# Changing the side chains of a minibinder against a DUF3291 protein

The target was a DUF3291 domain-containing protein from Bacteroidota.

Target sequence: MLIVATELHVRNFWKFIPFVKYSTRSTKQAKQAEGCLHVWVGNKGWRIGYTLTAWKDKASMQHYRNTGPHKVAMQQIANLSKQYKTLVWEAEQLPDWKEAKAKLDEIAFKQLK

Starting binder sequence: SKEIREKLNKAIALLKRVKSGESEDPEADADEAIGLLMEIFHELFKEGDSELLEKVFDTVEKKVLNN

Backbone model:
Amino acid sequence: MLIVATELHVRNFWKFIPFVKYSTRSTKQAKQAEGCLHVWVGNKGWRIGYTLTAWKDKASMQHYRNTGPHKVAMQQIANLSKQYKTLVWEAEQLPDWKEAKAKLDEIAFKQLK
Amino acid sequence: SKEIREKLNKAIALLKRVKSGESEDPEADADEAIGLLMEIFHELFKEGDSELLEKVFDTVEKKVLNN
């Protein structure tokens, strides 16, 4: 299965509402998406959003990313966040969030201007 | 529901006071408003009421963020 983990830092306090709006729409899309095996969403206050998704294959994940609400969310990502990072890897079992977070902690954030 | 509406109205009022500079403690008012909004979002997402969720987002954006 293909695992996708994301950590996103909200740009500022006033972006919190639109961030939750786009995140909620993307989560609903993922739960209904063909090939989606798992959806988990977490947060730390208003400042940080976390996601963990699992997909049967890369094609299913890419279709989710490139269509519907998630595509719209990506078009807004510079407006909503100051930095984020995403890691994609293959696994035979669904990792828990602690494992995924440890992997995310090893990579650098993409800064958004 | 009446409870969700009351929470939303209170959160919006707090956020308006923060944004206008009328709040005596902007950090405390902002924290309280976030707490209320998170309760609303959690309940509506759990219930699967996407239509009401969208109305809540629209209301906050129009009344607070787009003024």

All structures and binding outcomes here were predicted by computation, and none was measured.

## Design 1: A30D+L37F+L65F

The A30D+L37F+L65F variant was predicted to bind far less tightly than its parent, the starting binder. In the parent, Ala30 rested on target Phe13, Leu37 grazed target Ile17, and Leu65 covered target Trp14 and Ile17. The variant could not be placed reliably. A charge beside Phe13 or extra bulk beside Trp14 may have been responsible.

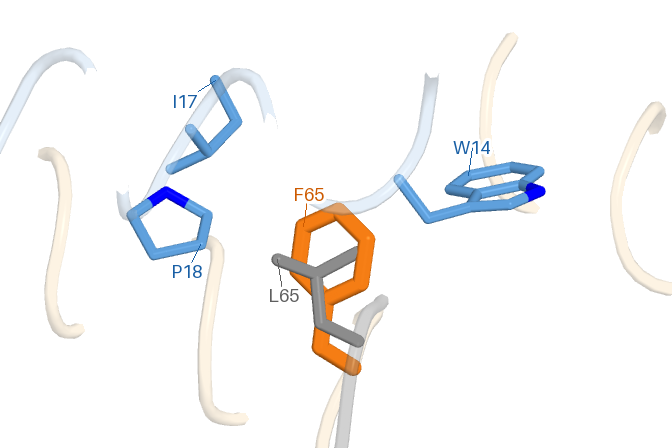
L65F overlaid on the parent's pose near target Trp14, Ile17 and Pro18, with the old side chain gray, the new one orange and target residues blue. The close-ups each come from a single predicted structure, whose polar contacts are dashed; the text counts only contacts that most of the models share.

## Design 2: I34Q+L37Y+L65H

For I34Q+L37Y+L65H, predicted binding weakened relative to the parent. Binder Ile34 had lain against target Phe13 and Phe16, and all three changes brought polar groups to hydrophobic surface. That could explain why no dependable binding mode emerged.

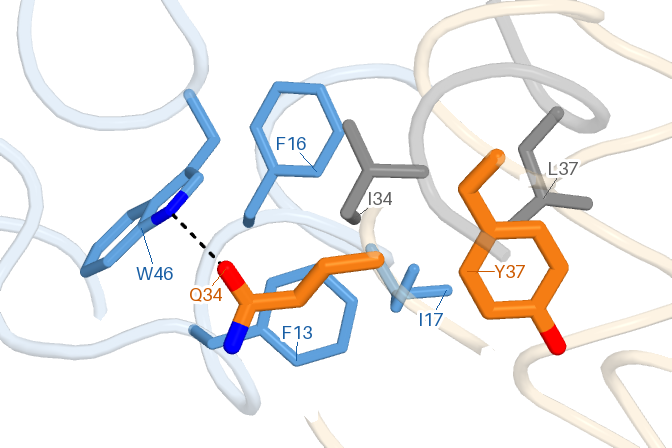
I34Q+L37Y with target Phe13, Phe16, Ile17 and Trp46.

## Design 3: V18S+F45S+E54R

Under V18S+F45S+E54R, the modelled interface became far weaker. Binder Val18 had touched target Trp14, Phe45 had met target Thr24 and Thr27, and Glu54 had formed a salt bridge with target Arg25. The new arrangement was uncertain, but the serines probably gave up packing, and arginine could have repelled Arg25.

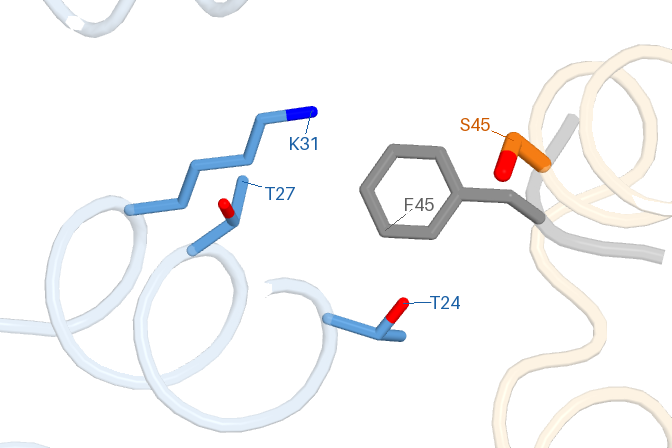
F45S with target Thr24, Thr27 and Lys31.

## Design 4: F45L+V60G

Following F45L+V60G, predicted binding was greatly reduced, and the binder's position was unresolved. Binder Val60 had contacted target Ile17. Glycine offers no side chain and tends to destabilize helices, although the smaller leucine at position 45 may also have contributed.

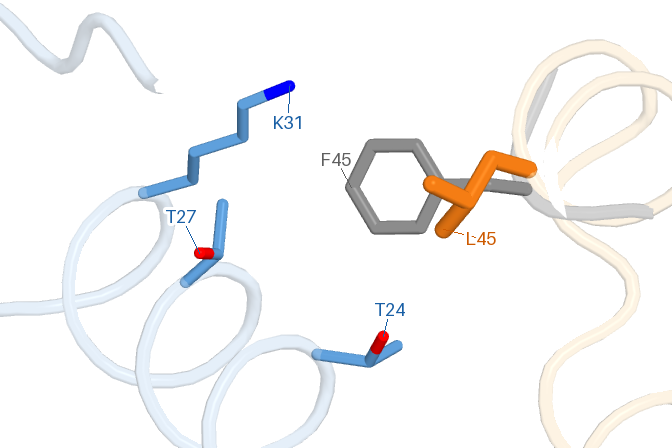
F45L overlaid on the parent's pose, with target Thr24, Thr27 and Lys31.

## Design 5: D31E

With D31E, the complex was predicted to be more stable, and this design became the parent. Neither side chain made a lasting target contact, and binder Phe45 lost touch with target Thr27, so the contacts did not explain the gain. Glutamate's greater helix propensity may have steadied the binder's second helix.

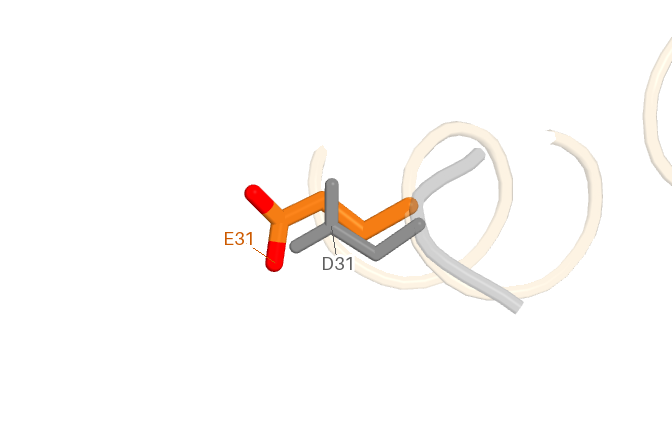
D31E, with no target residue near enough to draw.

## Design 6: M38R

The M38R variant was expected to bind far less tightly than the parent. Met38, on the binder's second helix, had leaned on target Phe16, and the variant found no convincing fit. A charged group probably suited this aromatic surface less than flexible, nonpolar methionine did.

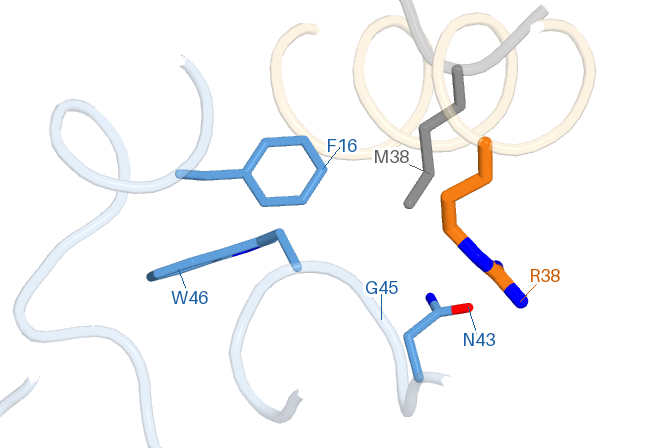
M38R with target Phe16, Asn43, Gly45 and Trp46.

## Design 7: F57Q

For F57Q, computed binding weakened sharply. Phe57, on the binder's third helix, had spanned target Val20, Lys21 and Thr24. No reliable complex was obtained with glutamine, suggesting that the broad nonpolar ring anchored the interface.

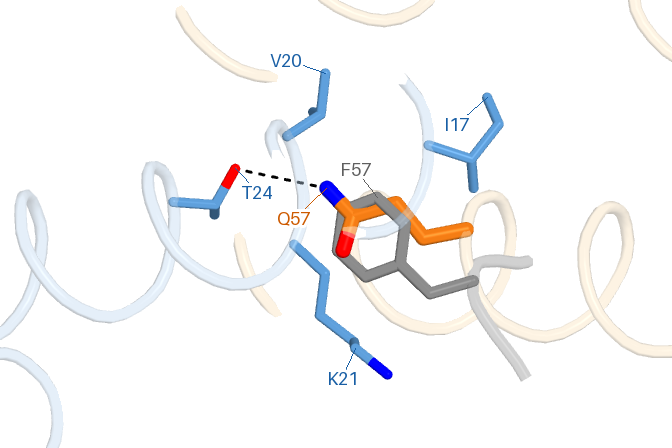
F57Q with target Ile17, Val20, Lys21 and Thr24.

## Design 8: E61Q

Under E61Q, the predicted interface became weaker. Binder Glu61 had lain along target Lys21 and formed a salt bridge with it, whereas Gln61 held no consistent contact. Since the two side chains are similar in size, the lost charge was the likely cause.

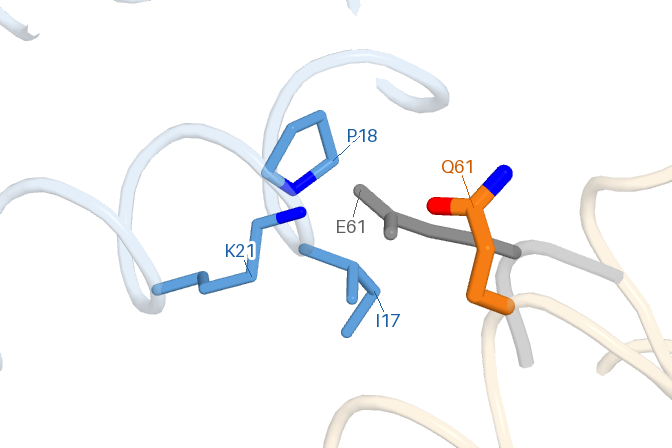
E61Q with target Ile17, Pro18 and Lys21.

## Design 9: E27Q+L37F

Following E27Q+L37F, predicted binding was enhanced, and both changes joined D31E in the parent. Binder residue 27 had no lasting contact before or after. Phe37 met target Ile17 as leucine had, while binder Leu65 gained target Pro18. The larger ring may have filled the interface better, though it was never tested alone.

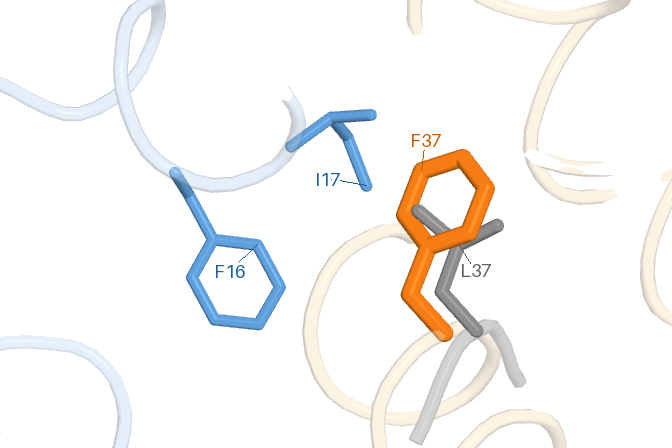
L37F with target Phe16 and Ile17.

## Design 10: M38R+E39Q+F57I

With M38R+E39Q+F57I, the modelled complex was far less stable, and its geometry was unclear. Binder Met38 had contacted target Phe16 and Gly45, and Phe57 had covered target Val20, Lys21 and Thr24. Glu39 had no regular partner, making the other two changes likelier causes.

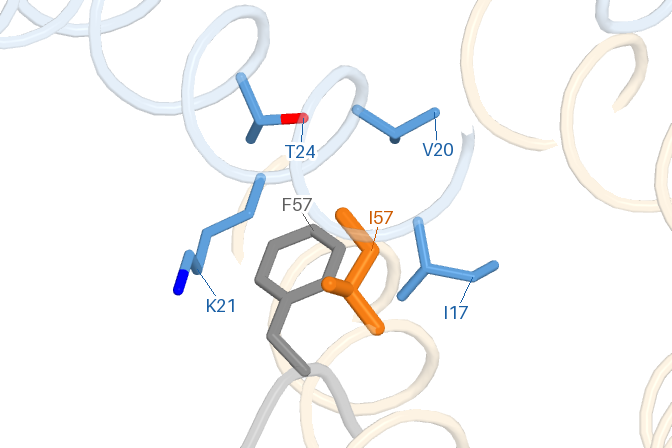
F57I with target Ile17, Val20, Lys21 and Thr24.

## Design 11: M38R

The M38R variant, now made on the parent carrying E27Q+L37F, was predicted to bind less tightly. Binder Arg38 still touched target Phe16 and hydrogen-bonded to the backbone of target Gly45, while binder Lys19 gained target Trp14. The new hydrogen bond apparently did not repay the cost of drawing a charge out of water.

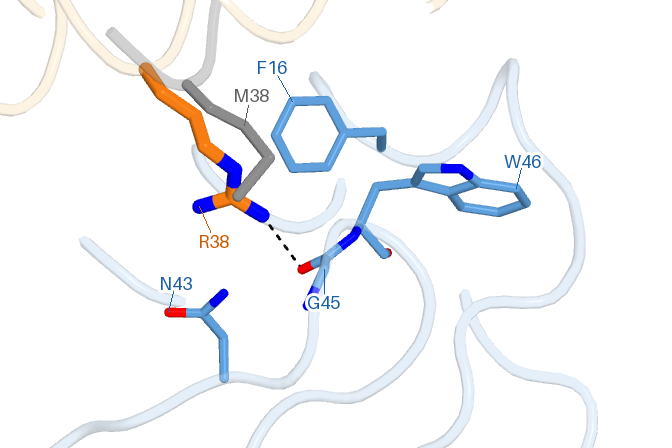
M38R with target Phe16, Asn43, Gly45 and Trp46.

## Design 12: S50W+V64Y+L65I

For S50W+V64Y+L65I, predicted binding weakened. Binder Trp50 lay against target Thr24 and Lys28, where serine had only brushed Lys28. Tyr64, like valine, hardly reached target Trp14, and Ile65 kept target Trp14 and Ile17 but lost Pro18. Contacts also appeared elsewhere, so they did not readily explain the decline. Branched isoleucine may have suited the helix less than leucine.

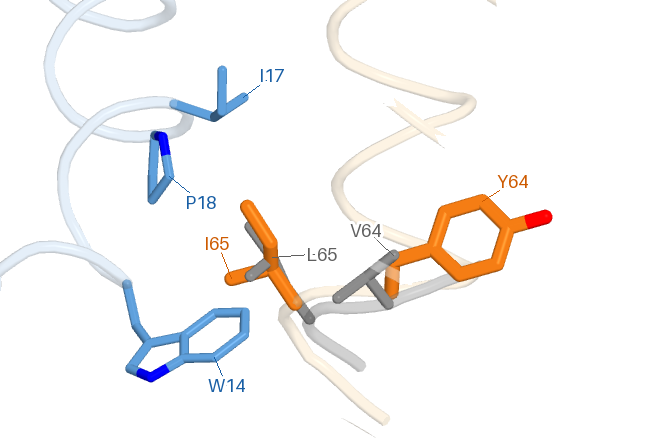
V64Y+L65I with target Trp14, Ile17 and Pro18.

## Design 13: M38E+F41Y+E54D

Under M38E+F41Y+E54D, the computed interface became far weaker, with no trustworthy placement. Binder Met38 and Phe41 had shared target Phe16, with Phe41 also reaching target Ile17 and Val20. A carboxylate and a hydroxyl plausibly disturbed this nonpolar cluster, while the shorter Asp54 may have strained the salt bridge to target Arg25.

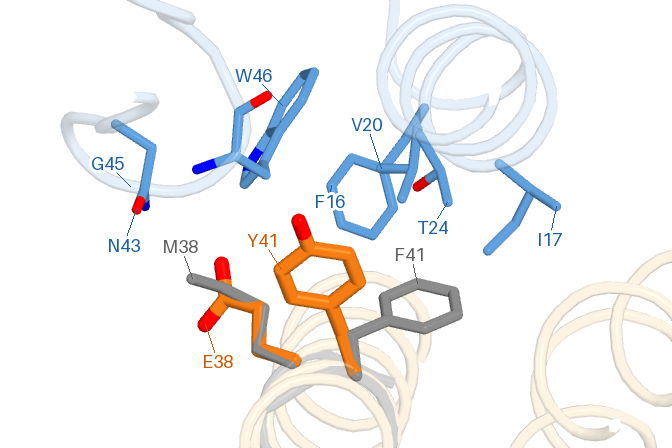
M38E+F41Y overlaid on the parent's pose, with target Phe16, Ile17, Val20, Thr24, Asn43, Gly45 and Trp46.

## Design 14: F37I+V60A+E61A

Following F37I+V60A+E61A, predicted binding was enhanced, and all three changes passed into the parent. Binder residue 37 moved from target Ile17 to Phe13 and Phe16. Both alanines only skimmed target Ile17, and the salt bridge from position 61 to target Lys21 disappeared.

The binder also shifted. Its Met38, Phe41 and Phe45 gained target Trp46, Asn43 and Val41, respectively, while Ala30 left target Phe13 and Ile34 left target Phe16 and Trp46. The smaller side chains may together have let the helices settle into a better fit.

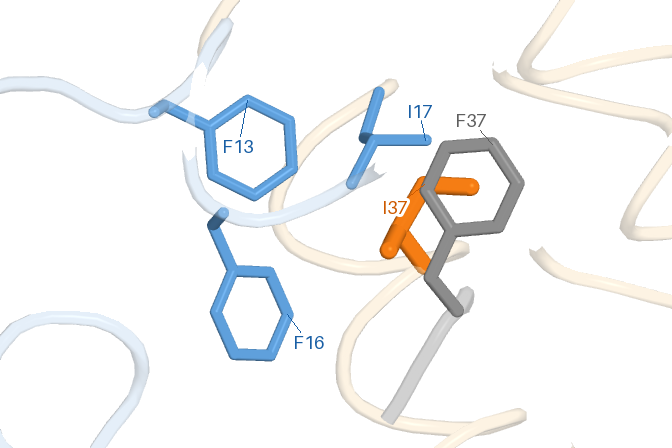
F37I with target Phe13, Phe16 and Ile17.

## Design 15: I37F+M38R

With I37F+M38R, the complex was predicted to be far less stable, and no clear orientation emerged. Binder Ile37 had met target Phe13 and Phe16, and Met38 had met target Phe16, Gly45 and Trp46. Arginine had already been unfavorable alone, and phenylalanine may no longer have fitted the shifted interface.

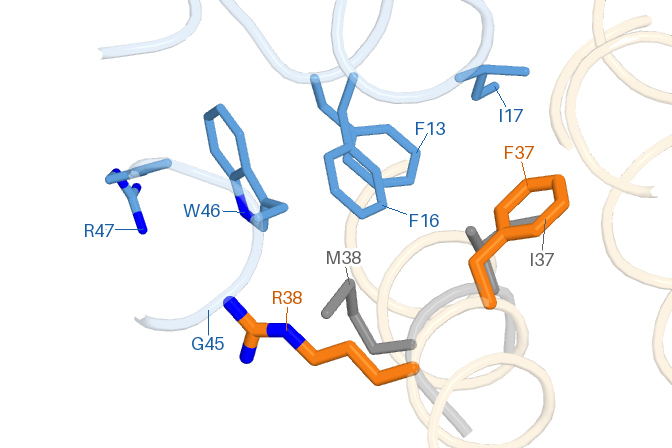
I37F+M38R overlaid on the parent's pose, with target Phe13, Phe16, Ile17, Gly45, Trp46 and Arg47.

## Design 16: E51D+A61I+N67K

The E51D+A61I+N67K variant was expected to bind less tightly than the parent. Binder Asp51 preserved the salt bridge to target Lys28, and residue 67 still had no steady partner. Ile61 reached target Pro18 and Lys21, but binder Val18, Ile37 and Asp58 lost their packing against target Trp14, Phe16 and Lys21, respectively. The added bulk may have wedged the surfaces apart.

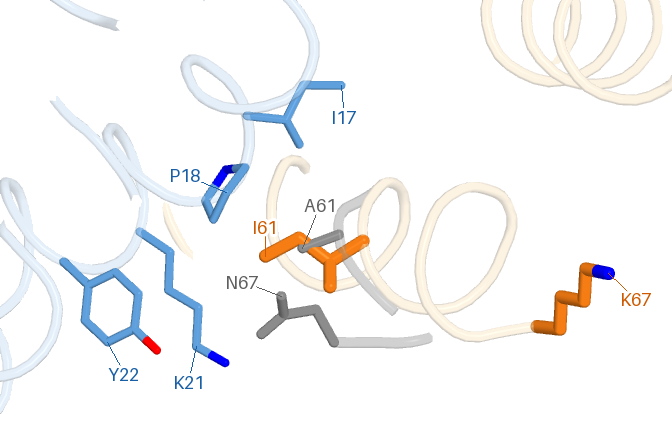
A61I+N67K with target Ile17, Pro18, Lys21 and Tyr22.

## Design 17: F57I

For F57I, predicted binding weakened greatly. Binder Phe57 had sat against target Phe16, Ile17 and Val20, and the variant could not be positioned with confidence. Because isoleucine fared poorly, as glutamine had, the ring's size and shape probably mattered beyond hydrophobicity alone.

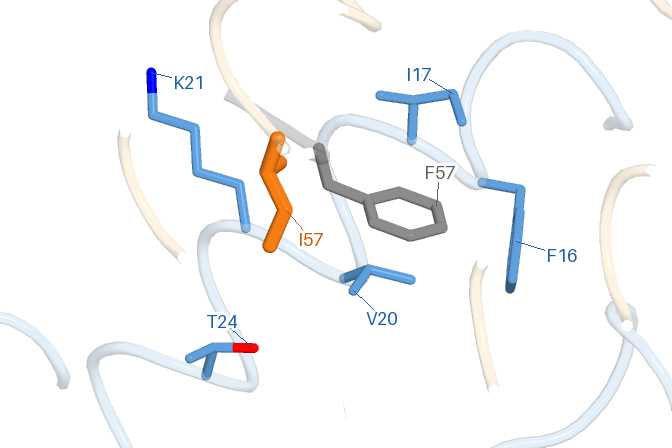
F57I with target Phe16, Ile17, Val20, Lys21 and Thr24.

## The resulting design: E27Q+D31E+L37I+V60A+E61A

Design 14 was the best overall and was predicted to bind far more tightly than the starting binder.

Final sequence: SKEIREKLNKAIALLKRVKSGESEDPQADAEEAIGLIMEIFHELFKEGDSELLEKVFDTAAKKVLNN

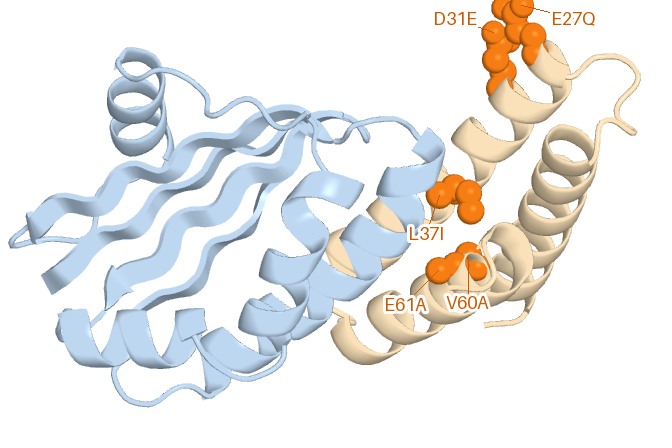
The whole final complex, with the target pale blue, the binder pale orange and side chains that differ from the start as orange spheres.

## What this target wants from a binder

The predictions favored nonpolar cover for target Phe13, Trp14, Phe16, Ile17 and Val20. Single changes gave the clearest support to binder Phe57, preferred over glutamine and isoleucine, and Met38, preferred over arginine. Binder Ile34, Ile37, Phe41 and Leu53 completed this core, Phe45 reached target Val41, and Leu15, Val18, Val64 and Leu65 surrounded target Trp14.

Beside that patch, the models favored acidic partners for target Lys21, Arg25 and Lys28, supplied by binder Glu51, Glu54 and Asp58. Binder position 61 depended on context: glutamate was preferred to glutamine before the shift, yet alanine served well alongside Ile37 and Ala60.

The predictions argued against charge at binder position 38 and against losing the ring at 57. Less directly, combined changes argued against polar groups in the core, glycine at 60, and bulk at 61 once the binder had shifted.